# Designing a minibinder against an Actinomycetes NUDIX hydrolase

Target sequence: MVRRADGRVLCIRRRDDGTWQIPGGVLEAGEHIPAGLRREVLEETGLAVEPVRLTGVYLNVVRNVVALVFACRLASDAGEASTQTEESAEISWLTLDEIRQRSVPAFAIRVLDACADNAETAIRSHDGLNLIAAGLEGSIADAS

Starting binder sequence: SDEDEKAVNKALKDYEDKLGYKPILLFETDYSDDDGNSLIIRGYLLPPKKSDDPADRKLVLFIKDFAGKKYELTFPASVKIKIVA

Folding the sequences together gives this model.
């Protein structure tokens, strides 16, 4: 999640379903997480970013995907955002209300979690559309 | 960060003692800011339990966040990891 001083968030519009989300992708084999974040955001938006903190962990129980969501900032030498990329039909800075309206609920919540004044990591499960009450199966309950 | 790393290593050693095998480190991230906050993430592939099918291997994420809260999250080893900004 990359947020401007005006409170708008860097988002991409998916080519396959026209819905909006924050940028990201699969971590490549042998790739360190900060390098992967810089690579994915650059590929999808044309912007150079740096990770600041982990904000949440999200399990898609249908696709068996764990998303690690980070608050990021623009790098000091960040260029201008692209108008589109191979993976992104549109790139824009959206308000939180626009994100709530234009994003799938399971993907909107990760932006809201990252914008919360709480330093704790959100831990959530979803089915690709909505949050679900089922936790991570096989999770260890003593996370301290 | 030395105290944080000790806590993660202790949890891993406790797993080694329970499992009888050493977990394989798949990925890691260490990050600190100028205010002394630190993030630790370690991703480990665990072997199957002795009586379990080898296909039941697990991935474990050890996380210490900026609030200092620690998480130990377990997934099927087939899980894909996405990084999202």
């Amino acid at each position: 999640m990359v947020r401007r001083a005006d409170g708008r968030v860097l988002c991409i519009r998916r080519r396959d379903d026209g819905t909006w989300q924050i940028p990201g992708g699969v971590l490549e084999a042998g790739e360190h997480i900060p390098a992967g974040l810089r690579r994915e955001v650059l590929e999808e938006t044309g912007l150079a970013v740096e990770p600041v903190r982990l904000t949440g962990v999200y399990l898609n129980v249908v696709r068996n995907v764990v998303a690690l969501v980070f608050a990021c900032r623009l790098a000091s030498d960040a260029g201008e955002a692209s108008t589109q990329t191979e993976e992104s039909a549109e790139i824009s800075w959206l308000t939180l209300d626009e994100i709530r309206q234009r994003s799938v609920p399971a993907f909107a919540i990760r932006v809201l979690d990252a914008c919360a004044d709480n330093a704790e990591t959100a831990i959530r499960s979803h089915d690709g559309l909505n949050l679900i009450a089922a936790g991570l199966e096989g999770s260890i309950a003593d996370a301290s | 960060s030395d105290e944080d790393e000790k806590a993660v290593n202790k949890a891993l050693k406790d797993y080694e003692d329970k499992l009888g095998y050493k977990p394989i480190l798949l990925f890691e991230t260490d990050y600190s800011d100028d205010d002394g906050n630190s993030l630790i993430i370690r991703g480990y592939l665990l072997p199957p339990k002795k009586s379990d099918d080898p296909a039941d291997r697990k991935l474990v994420l050890f996380i210490k966040d900026f609030a200092g809260k620690k998480y130990e999250l377990t997934f099927p080893a087939s899980v894909k990891i996405k990084i999202v900004a």

All structures and binding outcomes described here were predicted by computation, and none was measured experimentally.

## Step 1: Thr29Phe and Phe66Gln

The binder replacements Thr29Phe and Phe66Gln gave a design superior to the start by the score, and it became the current lead. On the binder's first strand, Thr29 had touched target Ile33 and Pro34. Phenylalanine also reached target Pro51 and Phe70, plausibly filling this hydrophobic patch better. Nearby, binder Glu28 gained a backbone hydrogen bond with target Ile33, while binder Tyr31 lost its bond to target Pro51. Binder loop residue 66 stayed against target Arg53. Neither replacement was tested alone.

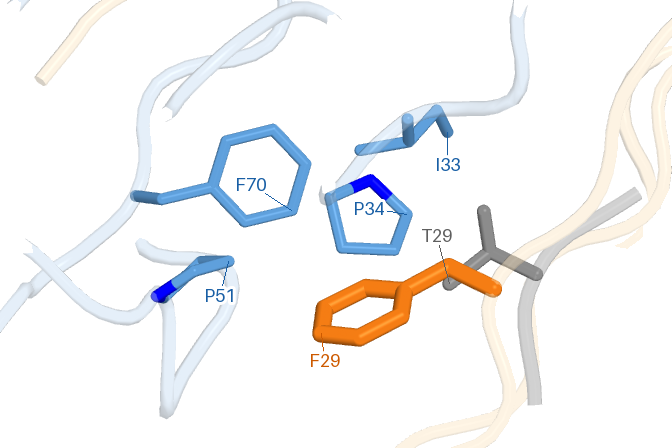
Thr29Phe is shown with the old side chain gray, the new one orange, and target Ile33, Pro34, Pro51 and Phe70 blue. Throughout, dashed lines are the polar contacts of just the one model drawn; only those that persist from model to model count as bonds in the text.

## Step 2: Lys50Asn and Ile83Val

Lys50Asn with Ile83Val left the score about level, and neither was kept. Binder loop position 50 had no lasting contact in either form. On the fifth strand, the shorter valine preserved the backbone hydrogen bond with target Gly25 and packing against Leu27, Ile33, Leu37 and Phe70. It lost target Gly36 and Glu40, apparently at little cost.

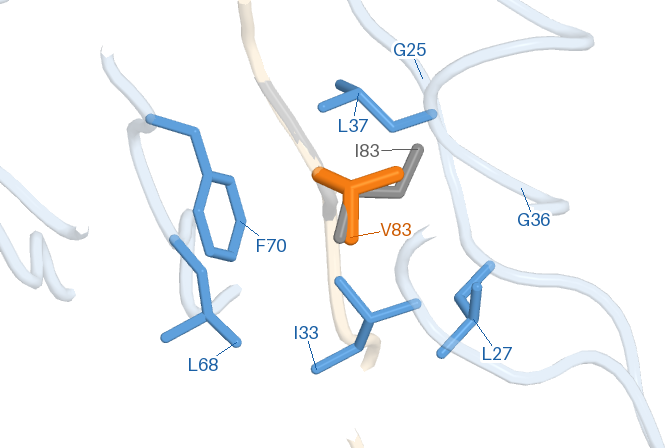
Ile83Val is shown among target Gly25, Leu27, Ile33, Gly36 and Leu37.

## Step 3: Leu39Phe and Ile83Val

Pairing Leu39Phe with Ile83Val roughly matched the current lead, which stayed in place. On the second strand, phenylalanine added target Val52 and Arg53 to the leucine's partners, Leu54 and Phe70. Binder Val83, however, fell short of target Gly36, Glu40 and Phe70. The gains and losses may have cancelled.

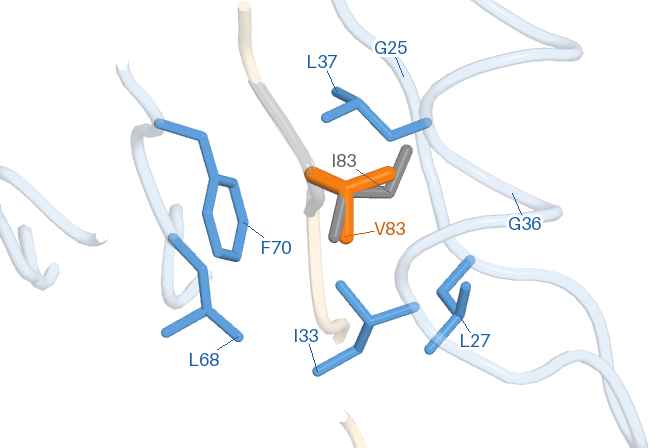
Ile83Val appears beside target Leu27, Ile33, Leu37 and Phe70.

## Step 4: Phe29Tyr and Phe75Met

The variant carrying Phe29Tyr and Phe75Met was inferior by the score and was dropped. Tyrosine lost target Pro51, and neighbouring binder Glu28 lost its hydrogen bonds with target His32 and Ile33. On the fourth strand, methionine kept target Val66 but lost Leu136. A hydroxyl in a nonpolar patch, the missing ring at position 75, or both could have been responsible.

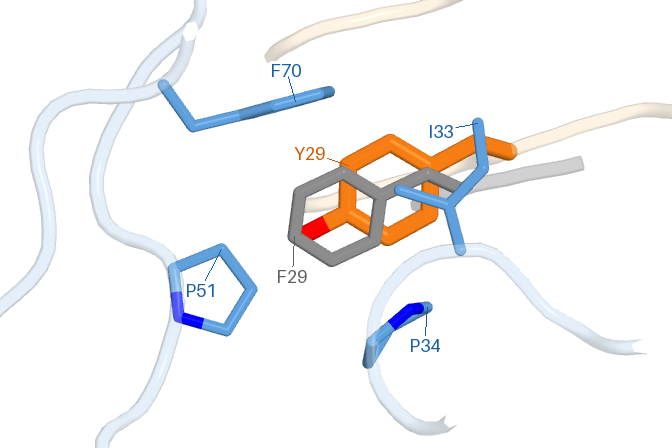
Phe29Tyr is shown against target Ile33, Pro34, Pro51 and Phe70.

## Step 5: Glu72Gln and Phe75Trp

Glu72Gln and Phe75Trp together scored on a par with the current lead and were not adopted. Tryptophan retained target Val66 and exchanged Leu136 for Val57 and Leu59, all nonpolar partners suited to a broad ring. On the same binder strand, Gln72 only grazed the target, losing the glutamate's backbone hydrogen bond with target Ser139.

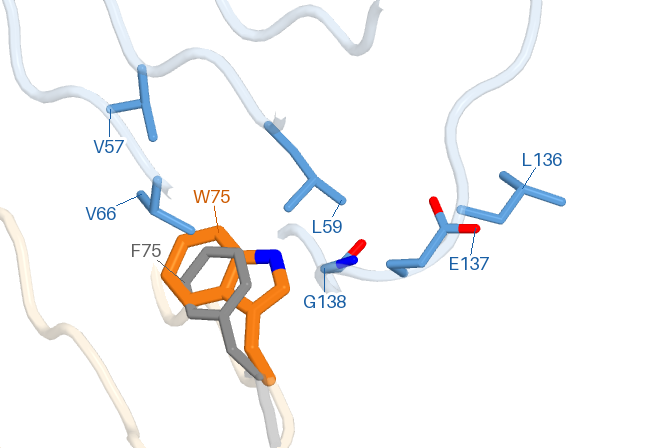
Phe75Trp is drawn with target Val57, Leu59, Val66 and Leu136.

## Step 6: Ala7Lys and Ala85Leu

Ala7Lys plus Ala85Leu proved inferior by the score, so the current lead stood. Position 7, in the binder's helix, made no stable contact either way. At the binder's C-terminus, leucine kept the backbone bonds with target Met1 and Pro23 and traded Leu37 for wider packing that included Val2, Val41, Val49 and Cys72. Its bulk may have shifted the binder, since the salt bridge from binder Asp33 to target Arg73 disappeared, as did the backbone bond from binder Glu28 to target Ile33.

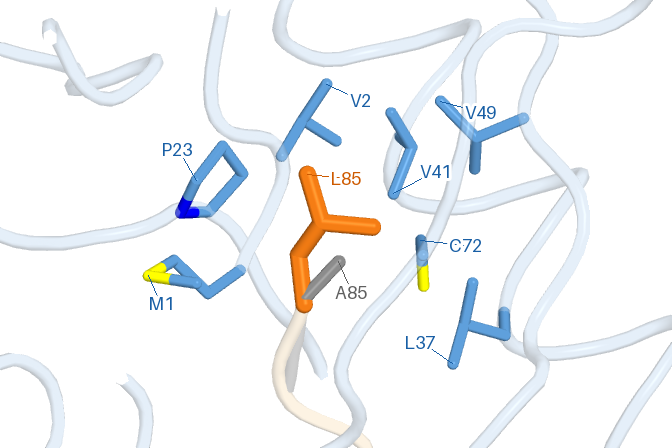
Ala85Leu is shown among target Met1, Val2, Pro23, Val41, Val49 and Cys72.

## Step 7: Phe27Val and Glu72Lys

With Phe27Val and Glu72Lys, the score hardly moved, and both were set aside. On the first strand, valine still touched target Ile33 but could not match the ring's reach to Leu27. Binder Lys72 lost the backbone bond with target Ser139. Neither lost contact seemed essential.

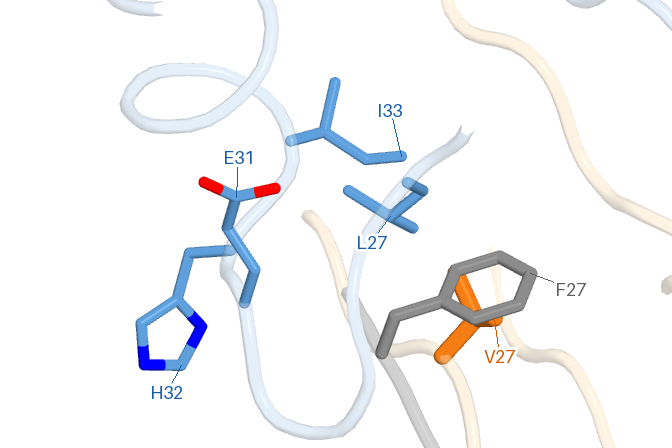
Phe27Val appears near target Leu27, Glu31, His32 and Ile33.

## Step 8: Glu3Ile and Lys70Glu

Glu3Ile and Lys70Glu produced a design comparable to the current lead, which was retained. Binder helix position 3 had no consistent target partner before or after. On the fourth strand, Glu70 gave up the lysine's packing and backbone bond with target Ala141, suggesting that this contact with the target's tail mattered little.

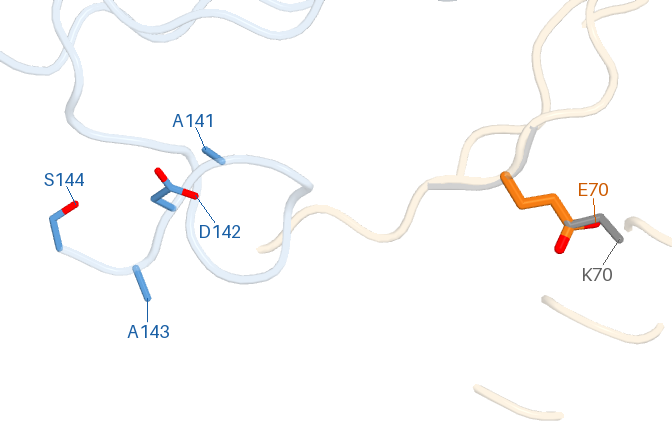
Lys70Glu is shown alongside target Ala141, Asp142, Ala143 and Ser144.

## Step 9: Val8Ile and Leu39Phe

Combining Val8Ile with Leu39Phe was superior by the score, and both entered the current lead. Binder Phe39 again spanned target Val52, Arg53, Leu54 and Phe70, where leucine had reached only the last two. Binder Asp65 and Gln66 gained packing along target Ala119 to Thr121, although binder Glu28 lost its backbone bonds.

Unlike in step 3, binder Ile83 was intact, which may have let the ring's extra coverage count. Binder Ile8 made no regular target contact, but an effect through the helix could not be excluded.

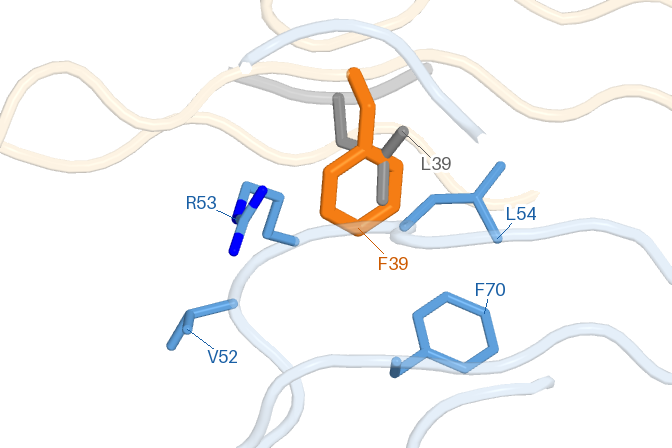
Leu39Phe is drawn against target Val52, Arg53, Leu54 and Phe70.

## Step 10: Ile41Arg and Phe75Gln

Ile41Arg together with Phe75Gln was far inferior by the score and was discarded. Binder Ile41, on the second strand, had rested on target Leu54 and Phe70, and binder Phe75 on target Leu59, Val66 and Leu136. The variant could not be placed reliably on the target, so its contacts were unknown. Putting charged and polar groups against these hydrophobic patches was the likely cause, though the two effects were not separated.

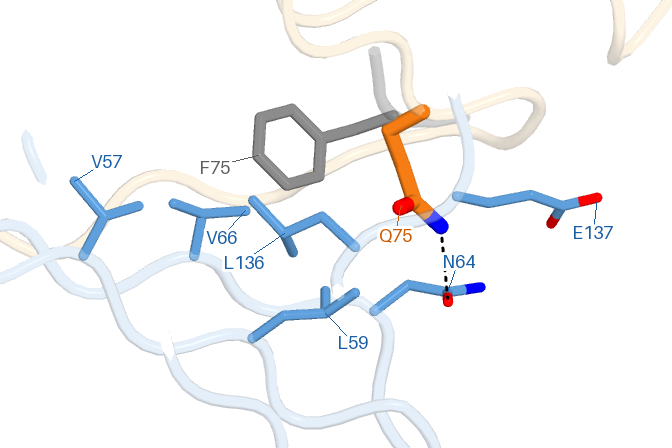
Phe75Gln is shown with target Val57, Leu59, Val66 and Leu136.

## Step 11: Tyr71Met and Pro76His

Tyr71Met and Pro76His, both on the fourth strand, made no clear difference to the score and were not carried forward. Methionine preserved the tyrosine's nonpolar contact with target Ile123 while losing Ile140. Histidine, like proline, merely brushed target Asn64.

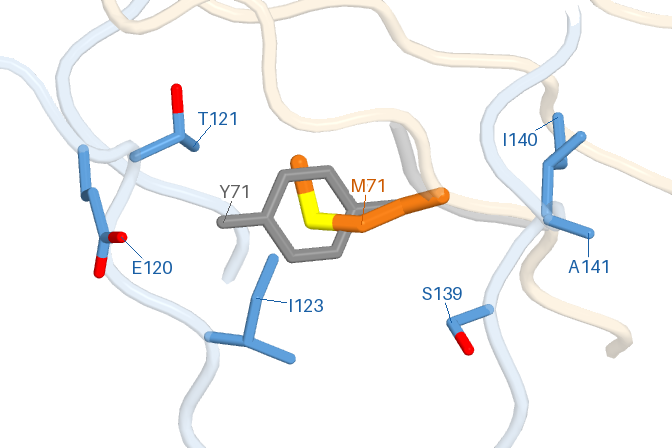
Tyr71Met appears beside target Thr121, Ile123 and Ile140.

## Step 12: Pro48Asn and Phe75Trp

Pro48Asn and Phe75Trp yielded a design that was superior by the score and took over as the current lead. Tryptophan held target Leu59 and Val66 and swapped Leu136 for Val57, while binder Ile41 gained contact with target Ile33. Binder loop position 48 had no persistent target contact with either side chain.

The same tryptophan had brought no net gain in step 5. Glu72Gln may have masked a benefit there, or the gain here may have depended on Asn48 or the replacements from step 9.

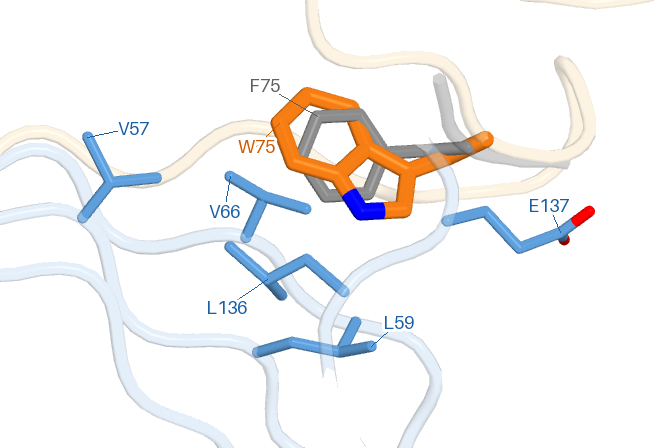
Phe75Trp is shown near target Val57, Leu59, Val66 and Leu136.

## Step 13: Ile63Val and Val84Tyr

The score was essentially unchanged by Ile63Val and Val84Tyr, so the current lead remained. On the third strand, valine still met target Leu54. On the fifth, tyrosine kept the backbone bonds with target Leu68 and Phe70 and added Gly24 and Ala67 to the packing on Ile22 and Val69. Losses elsewhere, including binder Ser78's hydrogen bond to target Asn64, may have offset this.

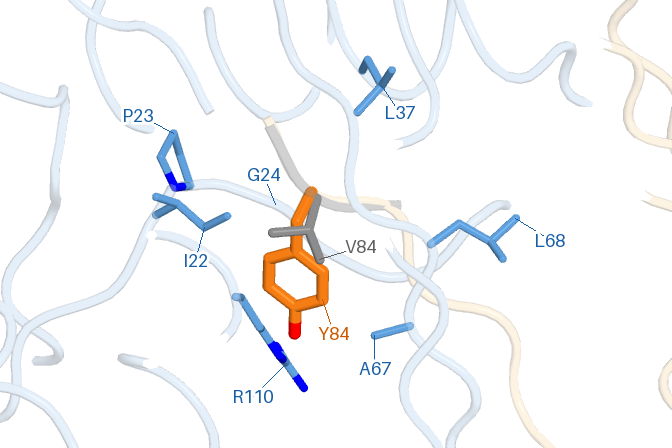
Val84Tyr is drawn among target Ile22, Gly24, Ala67 and Leu68.

## Step 14: Tyr71Thr and Leu73Ala

Tyr71Thr with Leu73Ala came out about even and was not kept. Threonine still touched target Ile123 but lacked the tyrosine's hydrogen bond to the backbone of Thr121. Alanine lost the leucine's contact with target Ile123. This stretch of the binder's fourth strand seemed tolerant of smaller side chains.

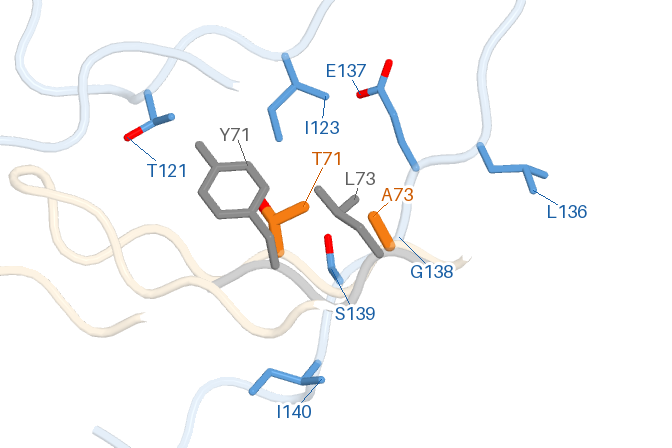
Tyr71Thr and Leu73Ala are shown near target Thr121, Ile123 and Leu136.

## Step 15: Lys82Met and Val84Ile

Lys82Met and Val84Ile roughly tied with the current lead and did not displace it. Methionine reproduced the lysine's packing on target Gly25, Val26, Val65 and Ala67, suggesting that the charge was dispensable. Isoleucine added target Gly24 to the valine's contacts. The backbone bonds with target Val66, Leu68 and Phe70 all persisted.

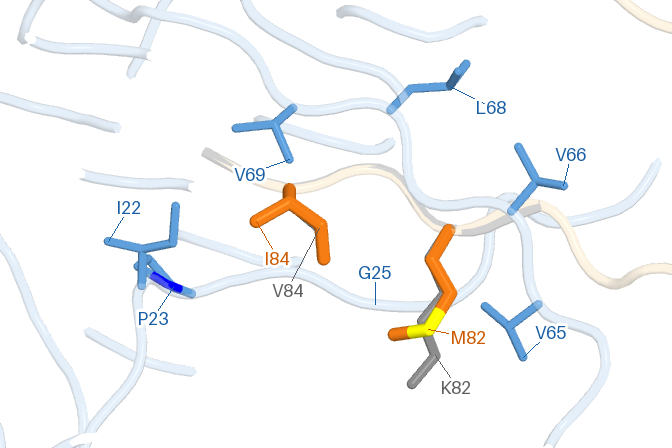
Val84Ile and Lys82Met appear with target Ile22, Gly25, Val65, Val66, Leu68 and Val69.

## Step 16: Ile81Met and Ala85Asn

Introducing Ile81Met and Ala85Asn made the design inferior by the score, and both were rejected. On the fifth strand, methionine kept the backbone bond with target Leu27 but no longer packed against it. Asparagine added a hydrogen bond to target Met1 and contacts including Val41 and Cys72. Its polar amide may have suited these nonpolar surroundings poorly, or its size may have mattered, as suspected for leucine in step 6. Losing the strand-favoring isoleucine was another possible cause.

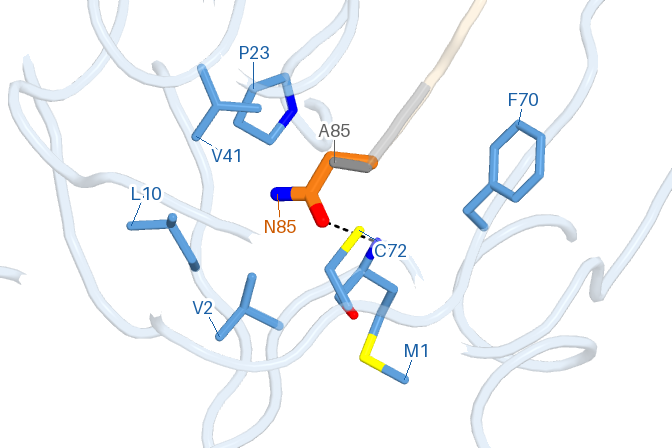
Ala85Asn is shown among target Met1, Pro23, Val41 and Cys72.

## The final design and the target's preferences

The best design overall came from step 12 and carried Val8Ile, Thr29Phe, Leu39Phe, Pro48Asn, Phe66Gln and Phe75Trp. It was far superior to the start by the score, and its interface was predicted with confidence.

Final binder sequence: SDEDEKAINKALKDYEDKLGYKPILLFEFDYSDDDGNSFIIRGYLLPNKKSDDPADRKLVLFIKDQAGKKYELTWPASVKIKIVA

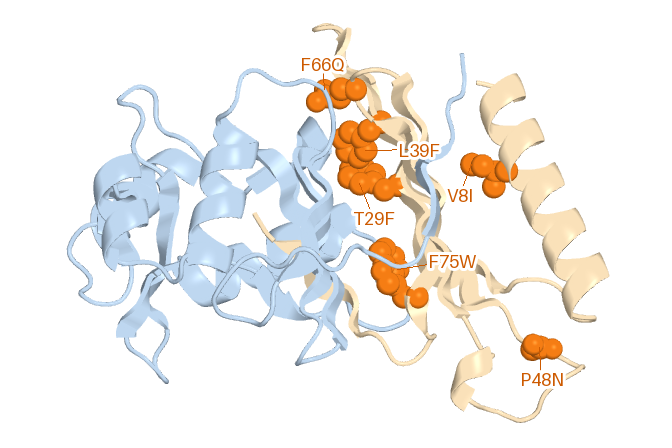
The whole final complex is shown with the target pale blue, the binder pale orange, and side chains that differ from the start as orange spheres.

The predictions favored backbone pairing supported by hydrophobic packing. Binder residues 80 to 85 hydrogen-bonded along target segments Pro23 to Leu27 and Asn64 to Phe70, with branched nonpolar side chains at binder positions 81, 83 and 84. Binder Phe29, Phe39 and Ile41 covered the patch around target Ile33, Leu54 and Phe70, while binder Trp75 covered target Val57, Leu59 and Val66. Every improvement included a larger, aromatic side chain at one of these patches, always alongside a second replacement.

Binder positions 27, 63, 70 to 73 and 82 to 84 tolerated the replacements tried, without clear gain. The predictions disfavored pairs that enlarged binder Ala85, combined Tyr29 with Met75 or, above all, put charged and polar side chains at positions 41 and 75. They favored keeping those hydrophobic contacts and a small residue at the binder's C-terminus.